The binder covers a patch of a thioesterase domain-containing protein made of β-strands, a neighbouring loop and short stretches of helix. This surface offers hydrophobic side chains, charged residues and exposed backbone.

Target sequence: MEAERVQYFERATYLDVKHAAYGEPEGLGYGEGLLEGFHLLGMIDFLLTSIIEVDDGLNVTPWNYGLDHVRFVSVLRLSDVFRLRVMLSGVQIRPSGTLVSFETSAEVDNRERPGFTATFHSLWTDNSRQGERTAPQQGARGESTNE

Starting design, a 94-residue minibinder: GGPRIYPLRFKNENGGSVSVAFLFFVDDDATDEEFDKLIEQLEKKLEKADRMMPEYENASSASSSSGLLSPKTARKIYKEMLRQLRELKERRRQ

A model of the two together, with the target as the first chain:
């Protein structure tokens, strides 16, 4: 994790404004090297791309469906080395696509406790049926505001 | 269109990949034959997972396979997928 990215997250989420309002130095998390829990959760999507491979011939789109059982177990700092540990925990066939569930944890080098644990749900839709199910519906909405 | 199935592959630490799950896209008009082909594919995967269970239970752990992509996990997932496919097939026949 780069310190510059921590600063971008603080600005994007208004944490820089919050810290200033309490008289704290800019980048209190940065100055101590603290990583924000919600920043780490936001990285799950990207980190899974380094673990999961989808065949070139597939015409599917993953949507962030939801999170369950999120626990921030131990504090992570810029000096910590961590990786995402992932276990496939479920697959559910739905009219809108396939819901794939993962048990995830941030495994931290030289530490028994993870940084966080969370269940992550990813809904995969079939783009070959354009116009029918290009985005999740019915309670499956909620994660992808970019869509 | 008929139902389609795509492997969901996981990269290991050495750059290879292992298929442990599938994405299923089942149209409302899928035929019994199309369902049967999918069910047969998963039954073969479950059979392979069952053959691997004794070896896994006796083997020392590997970092990339320590519970994440184990035959035990694959067996559980394939059984649930089979249950869901058989249920969908029965509902469409009625």
């Amino acid at each position: 994790m780069e310190a510059e990215r921590v600063q971008y997250f603080e600005r994007a989420t208004y944490l820089d404004v919050k810290h200033a309002a309490y008289g704290e130095p800019e980048g209190l998390g940065y100055g101590e090297g603290l990583l924000e829990g919600f920043h780490l959760l936001g990285m799950i999507d990207f980190l899974l791309t380094s673990i999961i491979e989808v065949d070139d011939g597939l015409n599917v789109t993953p949507w962030n469906y939801g999170l369950d059982h999120v626990r921030f177990v131990s504090v992570l700092r810029l000096s910590d080395v961590f990786r995402l540990r992932v276990m496939l925990s479920g697959v559910q066939i739905r009219p809108s696509g396939t819901l794939v569930s993962f048990e995830t944890s941030a495994e931290v080098d030289n530490r028994e406790r993870p940084g966080f644990t969370a269940t992550f749900h990813s809904l995969w839709t079939d783009n070959s049926r354009q116009g029918e199910r290009t985005a999740p519906q019915q309670g499956a909405r909620g994660e992808s505001t970019n869509e | 269109g008929g139902p389609r199935i795509y492997p969901l592959r996981f990269k290991n630490e050495n750059g290879g990949s292992v298929s442990v799950a599938f994405l299923f896209f089942v149209d409302d008009d899928a035929t019994d034959e199309e369902f049967d082909k999918l069910i047969e594919q998963l039954e073969k995967k479950l059979e392979k997972a069952d053959r691997m269970m004794p070896e896994y239970e006796n083997a020392s752990s590997a970092s990339s396979s320590s519970g994440l992509l184990s035959p035990k996990t694959a067996r559980k997932i394939y059984k649930e997928m089979l249950r869901q496919l058989r249920e969908l097939k029965e509902r469409r026949r009625q």

All structures and outcomes here come from computation, not from experiment. Each trial mutates the current lead, meaning the best binder so far, and is compared with it. Target residues are always marked as such; all others belong to the binder.

Trial 1. How do R to L at position 9 and F to N at position 24 affect recognition of the target? In strand 2, R9 pairs its backbone with target E53 and forms a salt bridge with target D55. In strand 4, F24 rests on target I93, and its backbone hydrogen-bonds to target T98.

Result: Predicted recognition suffers, and the starting design remains the current lead. The variant cannot be placed reliably, so its contacts are unknown. Losing the salt bridge or putting a polar amide against isoleucine could each be responsible.

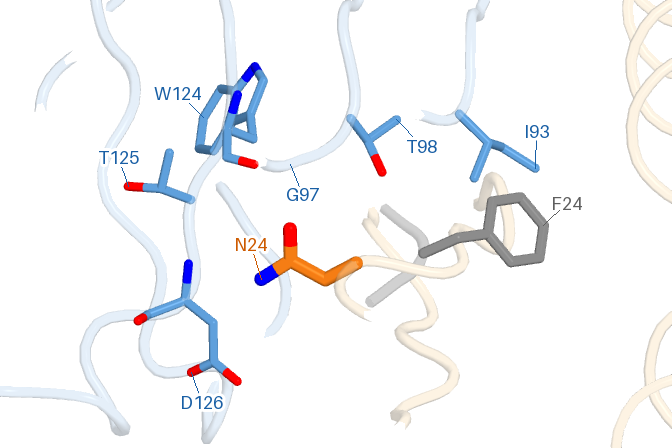
F to N at position 24 near target I93 and T98, with the old side chain gray, the new one orange and target residues blue. Dashes in these pictures mark polar contacts in a single prediction; a bond that most other predictions lack is treated as absent in the text.

Trial 2. Is binding diminished by R to Y at position 4, L to K at position 23 and L to E at position 88? R4, in strand 1, forms a salt bridge with target D126. L23, in strand 4, lies against target V60, T98 and W124, while binder L88, in helix 2, meets target I93.

Result: Yes, predicted binding is diminished, and no dependable bound structure emerges. The mutations remove a charge pair and put charges into two hydrophobic contacts, any of which might hurt.

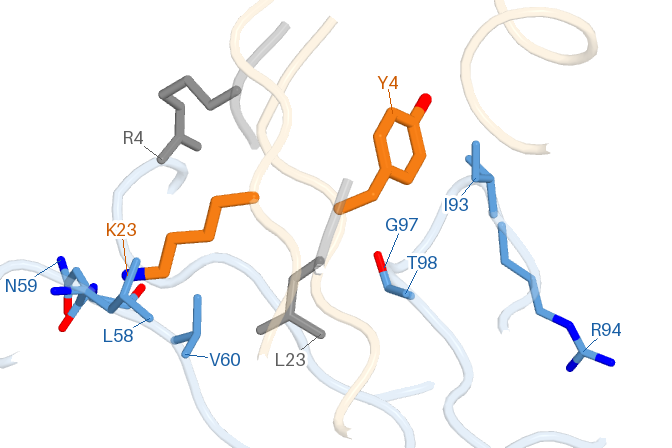
L to K at position 23 and R to Y at position 4, overlaid on the earlier pose, with target L58, V60 and T98.

Trial 3. Judge R to F at position 4 with F to H at position 25: does binding drop? R4 pairs with target D126, while F25, in strand 4, nestles among target V60, G97, W124, T125 and D126.

Result: Yes, it is predicted to drop, and the binder's placement is uncertain. Histidine may be too small and polar for the F25 site, though the lost charge at position 4 could also matter.

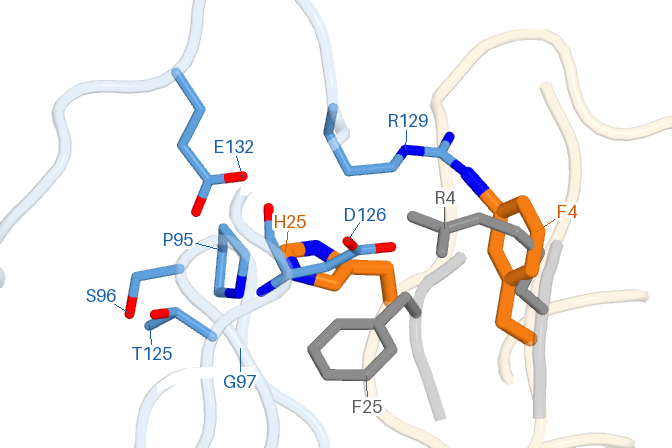
F to H at position 25 and R to F at position 4, with target G97, T125 and D126.

Trial 4. Does the variant with L to M at position 68 bind less well than the current lead? L68 sits in a loop against target V86 and M87.

Result: No, it is expected to bind about as well, and the mutation is not kept. M68 only grazes target V86, M87 and L88, suggesting that close packing here contributes little.

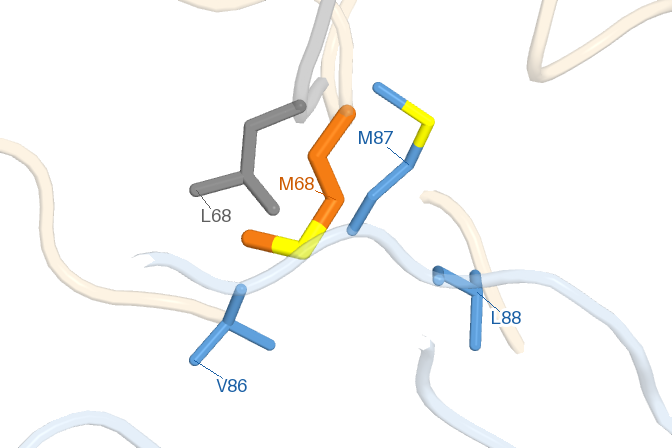
L to M at position 68, with target V86, M87 and L88.

Trial 5. If built, would a variant with F to I at position 24, D to N at position 36 and S to H at position 70 beat the current lead? F24 contacts target I93 and T98. Neither D36, in helix 1, nor S70, in a loop, touches the target consistently.

Result: Most likely, yes; predicted binding improves, and all three mutations are carried forward. I24 keeps the packing against target I93 and the backbone hydrogen bond to target T98. N36 and H70 make no lasting contact, and L8 loses touch with target V100. These contacts do not explain the gain, and no single mutation can be credited.

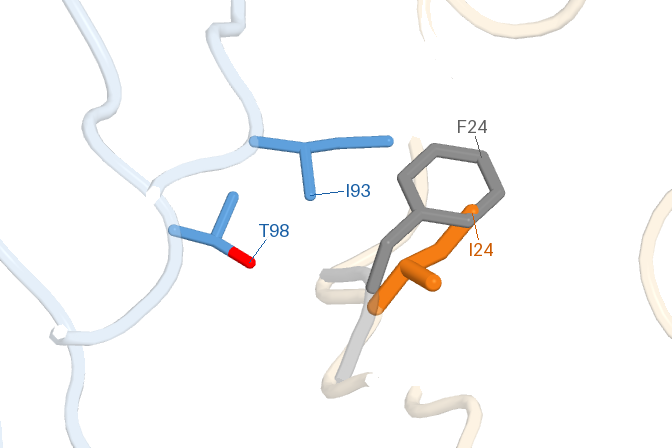
F to I at position 24, with target I93 and T98.

Trial 6. What do F to L at position 10 and M to L at position 81 do to recognition? F10, in strand 2, reaches target I52, L88 and F102. M81, in helix 2, covers target V91 and I93.

Result: Predicted recognition looks essentially the same, so the current lead stays. L10 reaches only target I52, L81 keeps both of methionine's partners, and R9 gains packing against target E53. Leucine seems an adequate substitute at position 81, although the two effects could offset each other.

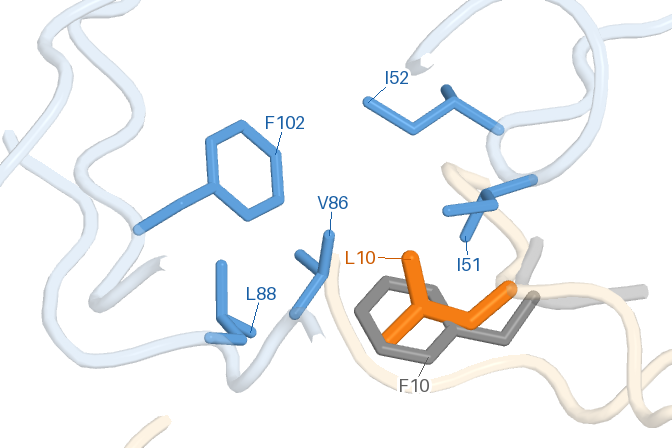
F to L at position 10, with target I52, L88 and F102.

Trial 7. Is binding diminished by K to R at position 11, A to H at position 21 and L to Q at position 23? K11, in strand 2, pairs its backbone with target I51, and loop residue A21 brushes target L88 and V91. L23 presses against target V54, V60, T98 and W124.

Result: Yes, predicted binding is greatly diminished, with no reliable bound arrangement. A polar glutamine in a largely hydrophobic site is a plausible cause, but the other mutations may share the blame.

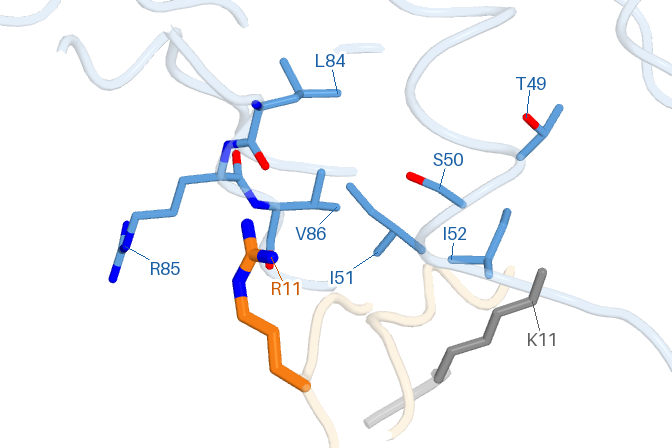
K to R at position 11, overlaid on the earlier pose, with target S50, I51 and I52.

Trial 8. Judge I to R at position 24 with F to Y at position 25: does binding drop? I24 lies on target I93, and F25 occupies the site around target G97 and W124.

Result: Yes, computed binding drops steeply, and the new contacts cannot be established. Arginine brings charge to a hydrophobic contact, and tyrosine adds a hydroxyl to a closely surrounded ring. Either could be disruptive.

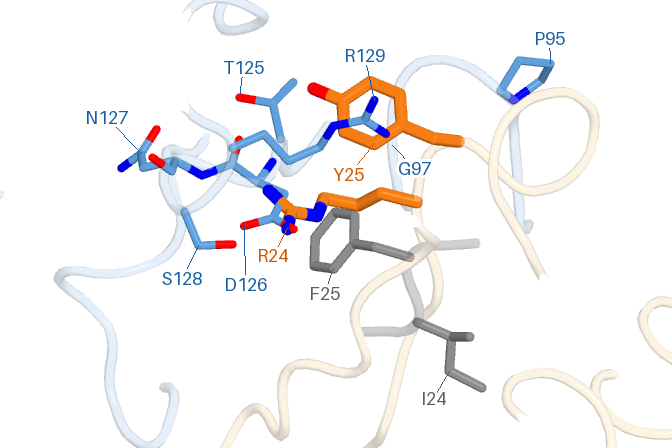
F to Y at position 25 and I to R at position 24, overlaid on the earlier pose, with target G97, T125 and D126.

Trial 9. Does a variant with F to L at position 10, K to D at position 11 and S to N at position 17 bind less well? F10 meets target I52, L88 and F102, K11 lies along target I51 and E53, and S17, in strand 3, skims target E53.

Result: Yes, it is predicted to bind less well, and its position on the target is unresolved. D11 might repel target E53, perhaps compounding the loss of the ring at position 10.

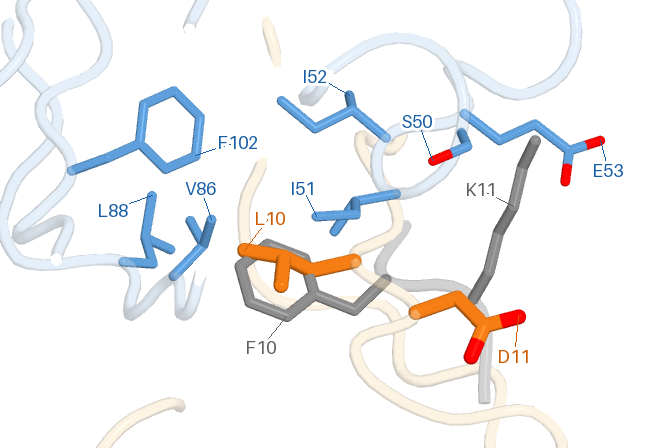
F to L at position 10 and K to D at position 11, with target I51, I52, E53 and F102.

Trial 10. Would a variant with R to I at position 9, once built, beat the current lead? R9 pairs its backbone with target E53 and its charge with target D55.

Result: Probably not; they are predicted to be even, and R9 stays. I9 preserves the backbone pairing and rests against target E53 and D55, while K11 gains a salt bridge with target E53. The arginine's salt bridge therefore appears replaceable.

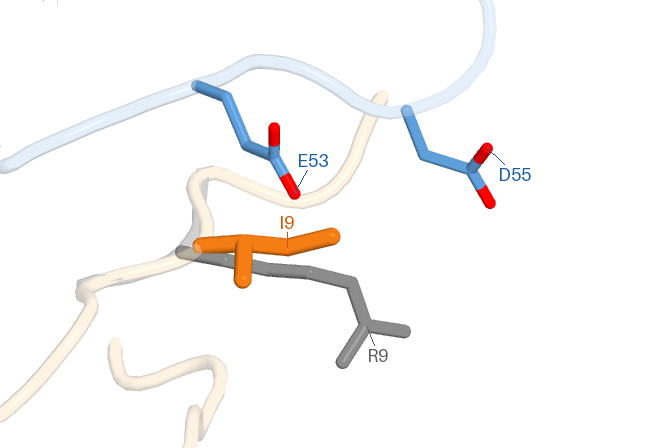
R to I at position 9, with target E53 and D55.

Trial 11. How does recognition respond to Y to V at position 6, L to K at position 23 and Q to R at position 84? Y6, in strand 1, touches target D56, N59 and V60, and L23 sits in the patch around target W124. Q84, in helix 2, hydrogen-bonds to the backbone of target V91 and I93.

Result: Predicted recognition suffers badly, and no trustworthy complex emerges. The causes cannot be separated, but all three variants with a polar or charged residue at position 23 fall behind, suggesting a need for hydrophobicity there.

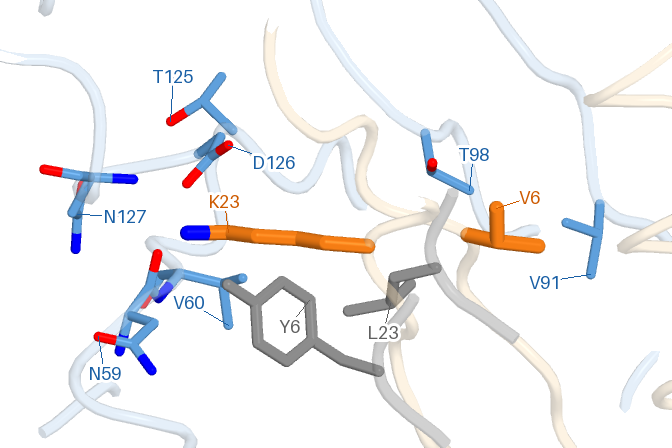
L to K at position 23 and Y to V at position 6, overlaid on the earlier pose, with target N59, V60 and T98.

Trial 12. Is binding diminished by F to Y at position 25 alone? F25 is surrounded by target V60, G97, W124, T125 and D126.

Result: Yes, predicted binding is sharply diminished, and the binder cannot be placed with confidence. The only addition is a hydroxyl, which probably lacks room or a hydrogen-bond partner. This mutation could account for trial 8 by itself, leaving the effect of R24 unknown.

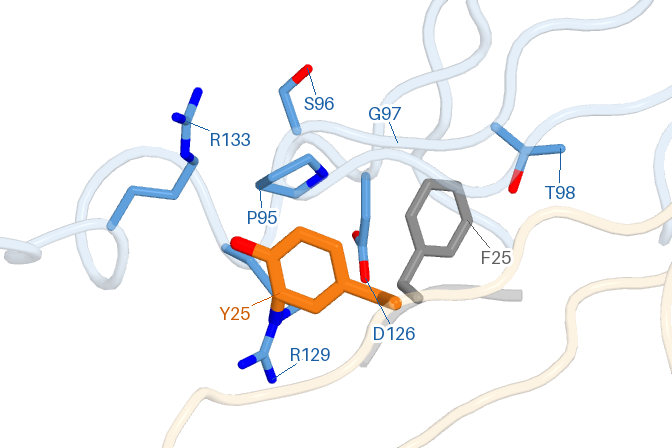
F to Y at position 25, with target G97, T98 and D126.

Trial 13. Judge R to E at position 9 with M to L at position 81: does binding drop? R9 engages target E53 and D55, while M81 lies over target V91 and I93.

Result: Yes, modelled binding drops, and the bound geometry is unclear. Since L81 is tolerated in trial 6, suspicion falls on E9, which would place a negative charge beside two acidic target residues.

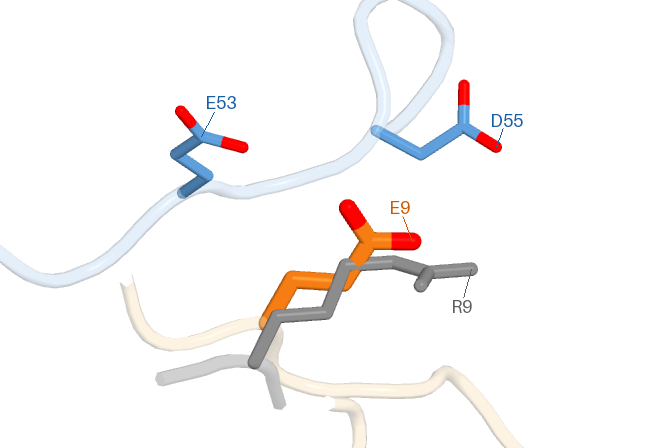
R to E at position 9, with target E53 and D55.

Trial 14. Does a variant with R to H at position 9 and F to P at position 22 bind less well than the current lead? R9 contacts target E53 and D55. F22, in the loop before strand 4, only grazes target V91 and T98.

Result: No, it is predicted to bind far better and becomes the current lead. H9 keeps the backbone pairing, fits against target E53 and V54, and hydrogen-bonds to target D55. P22 settles on target L88. Elsewhere, K11 trades packing on target I51 for a salt bridge with target E53, Q84 gains packing on target I93, and L23 loses target T98. Histidine may fit the acidic stretch more closely, and proline may stiffen its loop, but their contributions are not separated here.

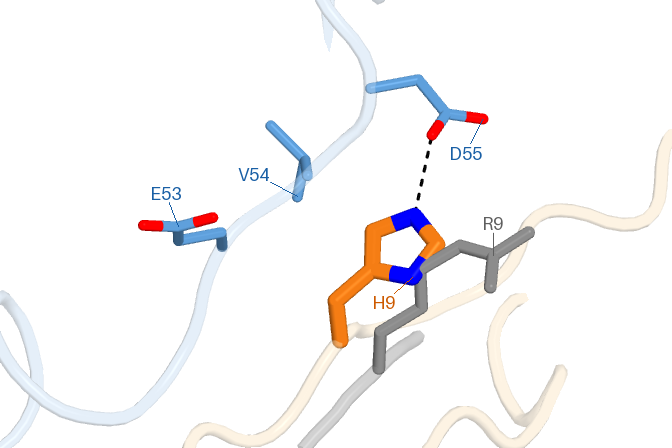
R to H at position 9, with target E53, V54 and D55.

Trial 15. If built, would a variant with E to W at position 13, D to Q at position 27 and Q to G at position 84 beat the current lead? Loop residue E13 lies near the like charge of target E107, and loop residue D27 forms a salt bridge with target R129. Q84 hydrogen-bonds to the backbone of target V91 and I93.

Result: Probably not; it is expected to fall short. The binder shifts, W13 finds no stable partner, Q27 only brushes target D126 and R129, and G84 scarcely reaches target I93. The lost salt bridge and hydrogen bonds likely outweigh any relief from repulsion.

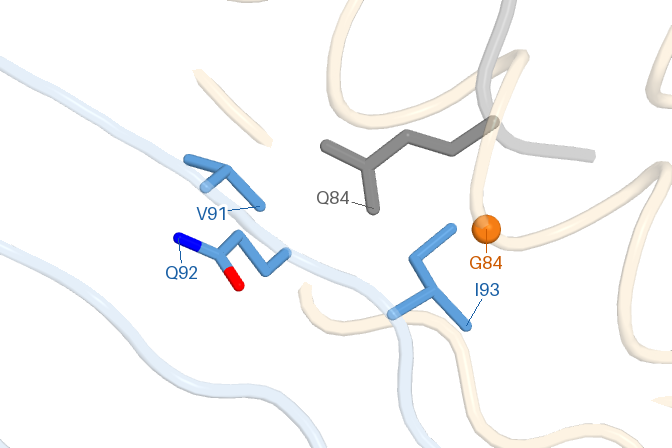
Q to G at position 84, with target V91, Q92 and I93.

Trial 16. What is the effect on recognition of F to L at position 10 alone? In the current lead, F10 rests against target I52 and F102.

Result: Predicted recognition suffers. L10 keeps target I52 but loses target F102, suggesting that the ring's reach matters. The even outcome in trial 6 may reflect the accompanying L81 or the different lead.

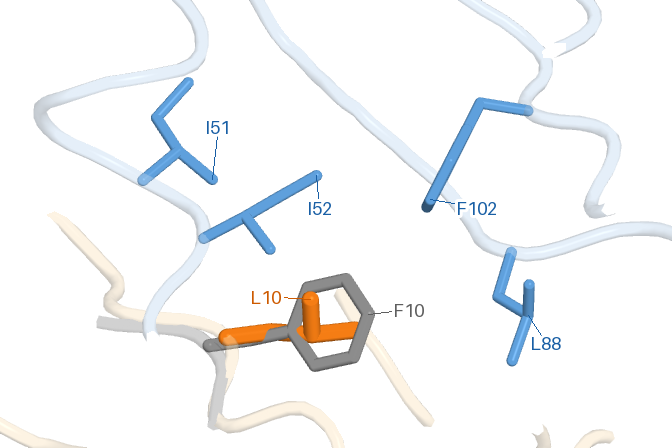
F to L at position 10, with target I52 and F102.

Trial 17. Is binding diminished by P to Q at position 22 and L to F at position 88? P22 sits on target L88, while the binder's own L88 lightly touches target I93.

Result: Yes, computed binding is greatly diminished. Q22 leaves target L88 and only skims target V91 and T98, F88 has no lasting contact, and Q84 loses its packing on target I93. This fits a useful role for proline, though the bulkier F88 could also disturb helix 2.

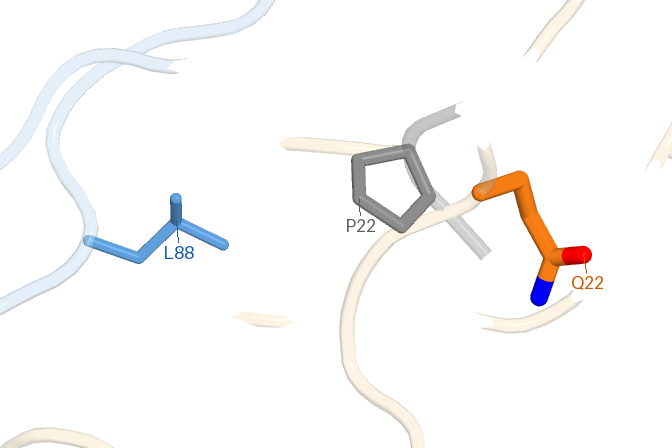
P to Q at position 22, with target L88.

Trial 18. Judge L to E at position 69: does binding drop? L69 sits in a loop and makes only glancing contact with target L88.

Result: No, predicted binding climbs, and the mutation is kept. E69 has no steady partner on the target, but F10 gains contact with target L88. Glutamate may suit a position at the rim better than leucine, though its own contacts do not explain the gain.

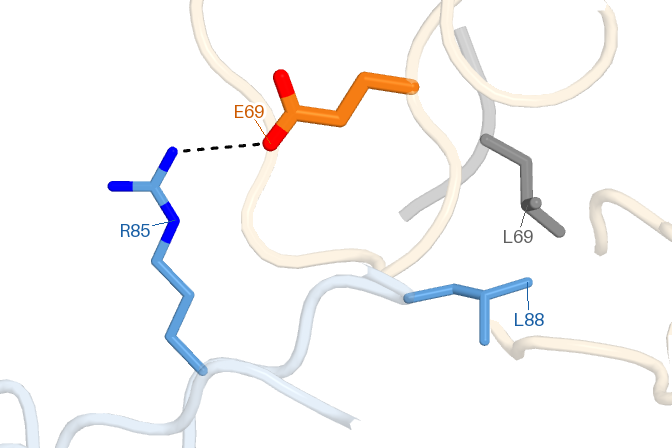
L to E at position 69, with target R85 and L88.

The best design overall comes from trial 18 and is predicted to bind far better than the starting design. It carries H9, P22, I24, N36, E69 and H70.

Final sequence: GGPRIYPLHFKNENGGSVSVAPLIFVDDDATDEEFNKLIEQLEKKLEKADRMMPEYENASSASSSSGLEHPKTARKIYKEMLRQLRELKERRRQ

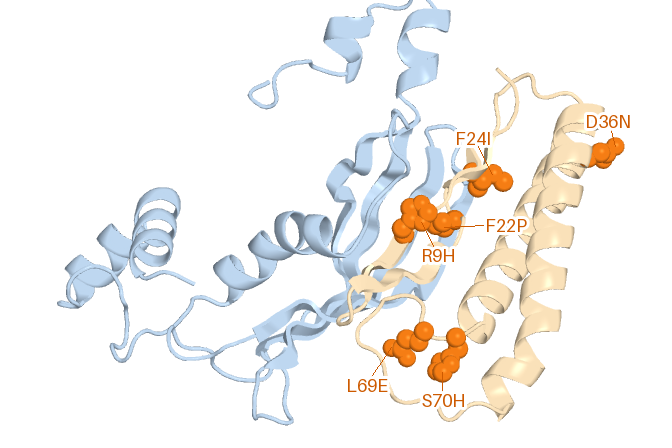
The whole final complex, with the target pale blue, the binder pale orange and the side chains that differ from the start as orange spheres.

Against this target, the predictions favor backbone hydrogen bonds flanked by well-fitted hydrophobic side chains. The backbones at binder positions 9, 11 and 24 bond to target E53, I51 and T98, respectively. Single mutations support phenylalanine at position 25, beside target W124, and at position 10, reaching target F102. Combined mutations suggest hydrophobic residues at positions 23 and 24, and histidine at 9 together with proline at 22.

The favored design also keeps I77, M81 and L85 against the target strand running from L88 to I93, with Q84 hydrogen-bonding to that strand's backbone. R4, K11 and D27 complement the charges of target D126, E53 and R129, although none of these helix contacts or charge pairs is tested alone. Glutamate is preferred to leucine at position 69.

The predictions argue most clearly against tyrosine at position 25. With less certainty, they also discourage polar or charged residues at 23, acidic residues at 9 or 11, and giving up P22 or Q84.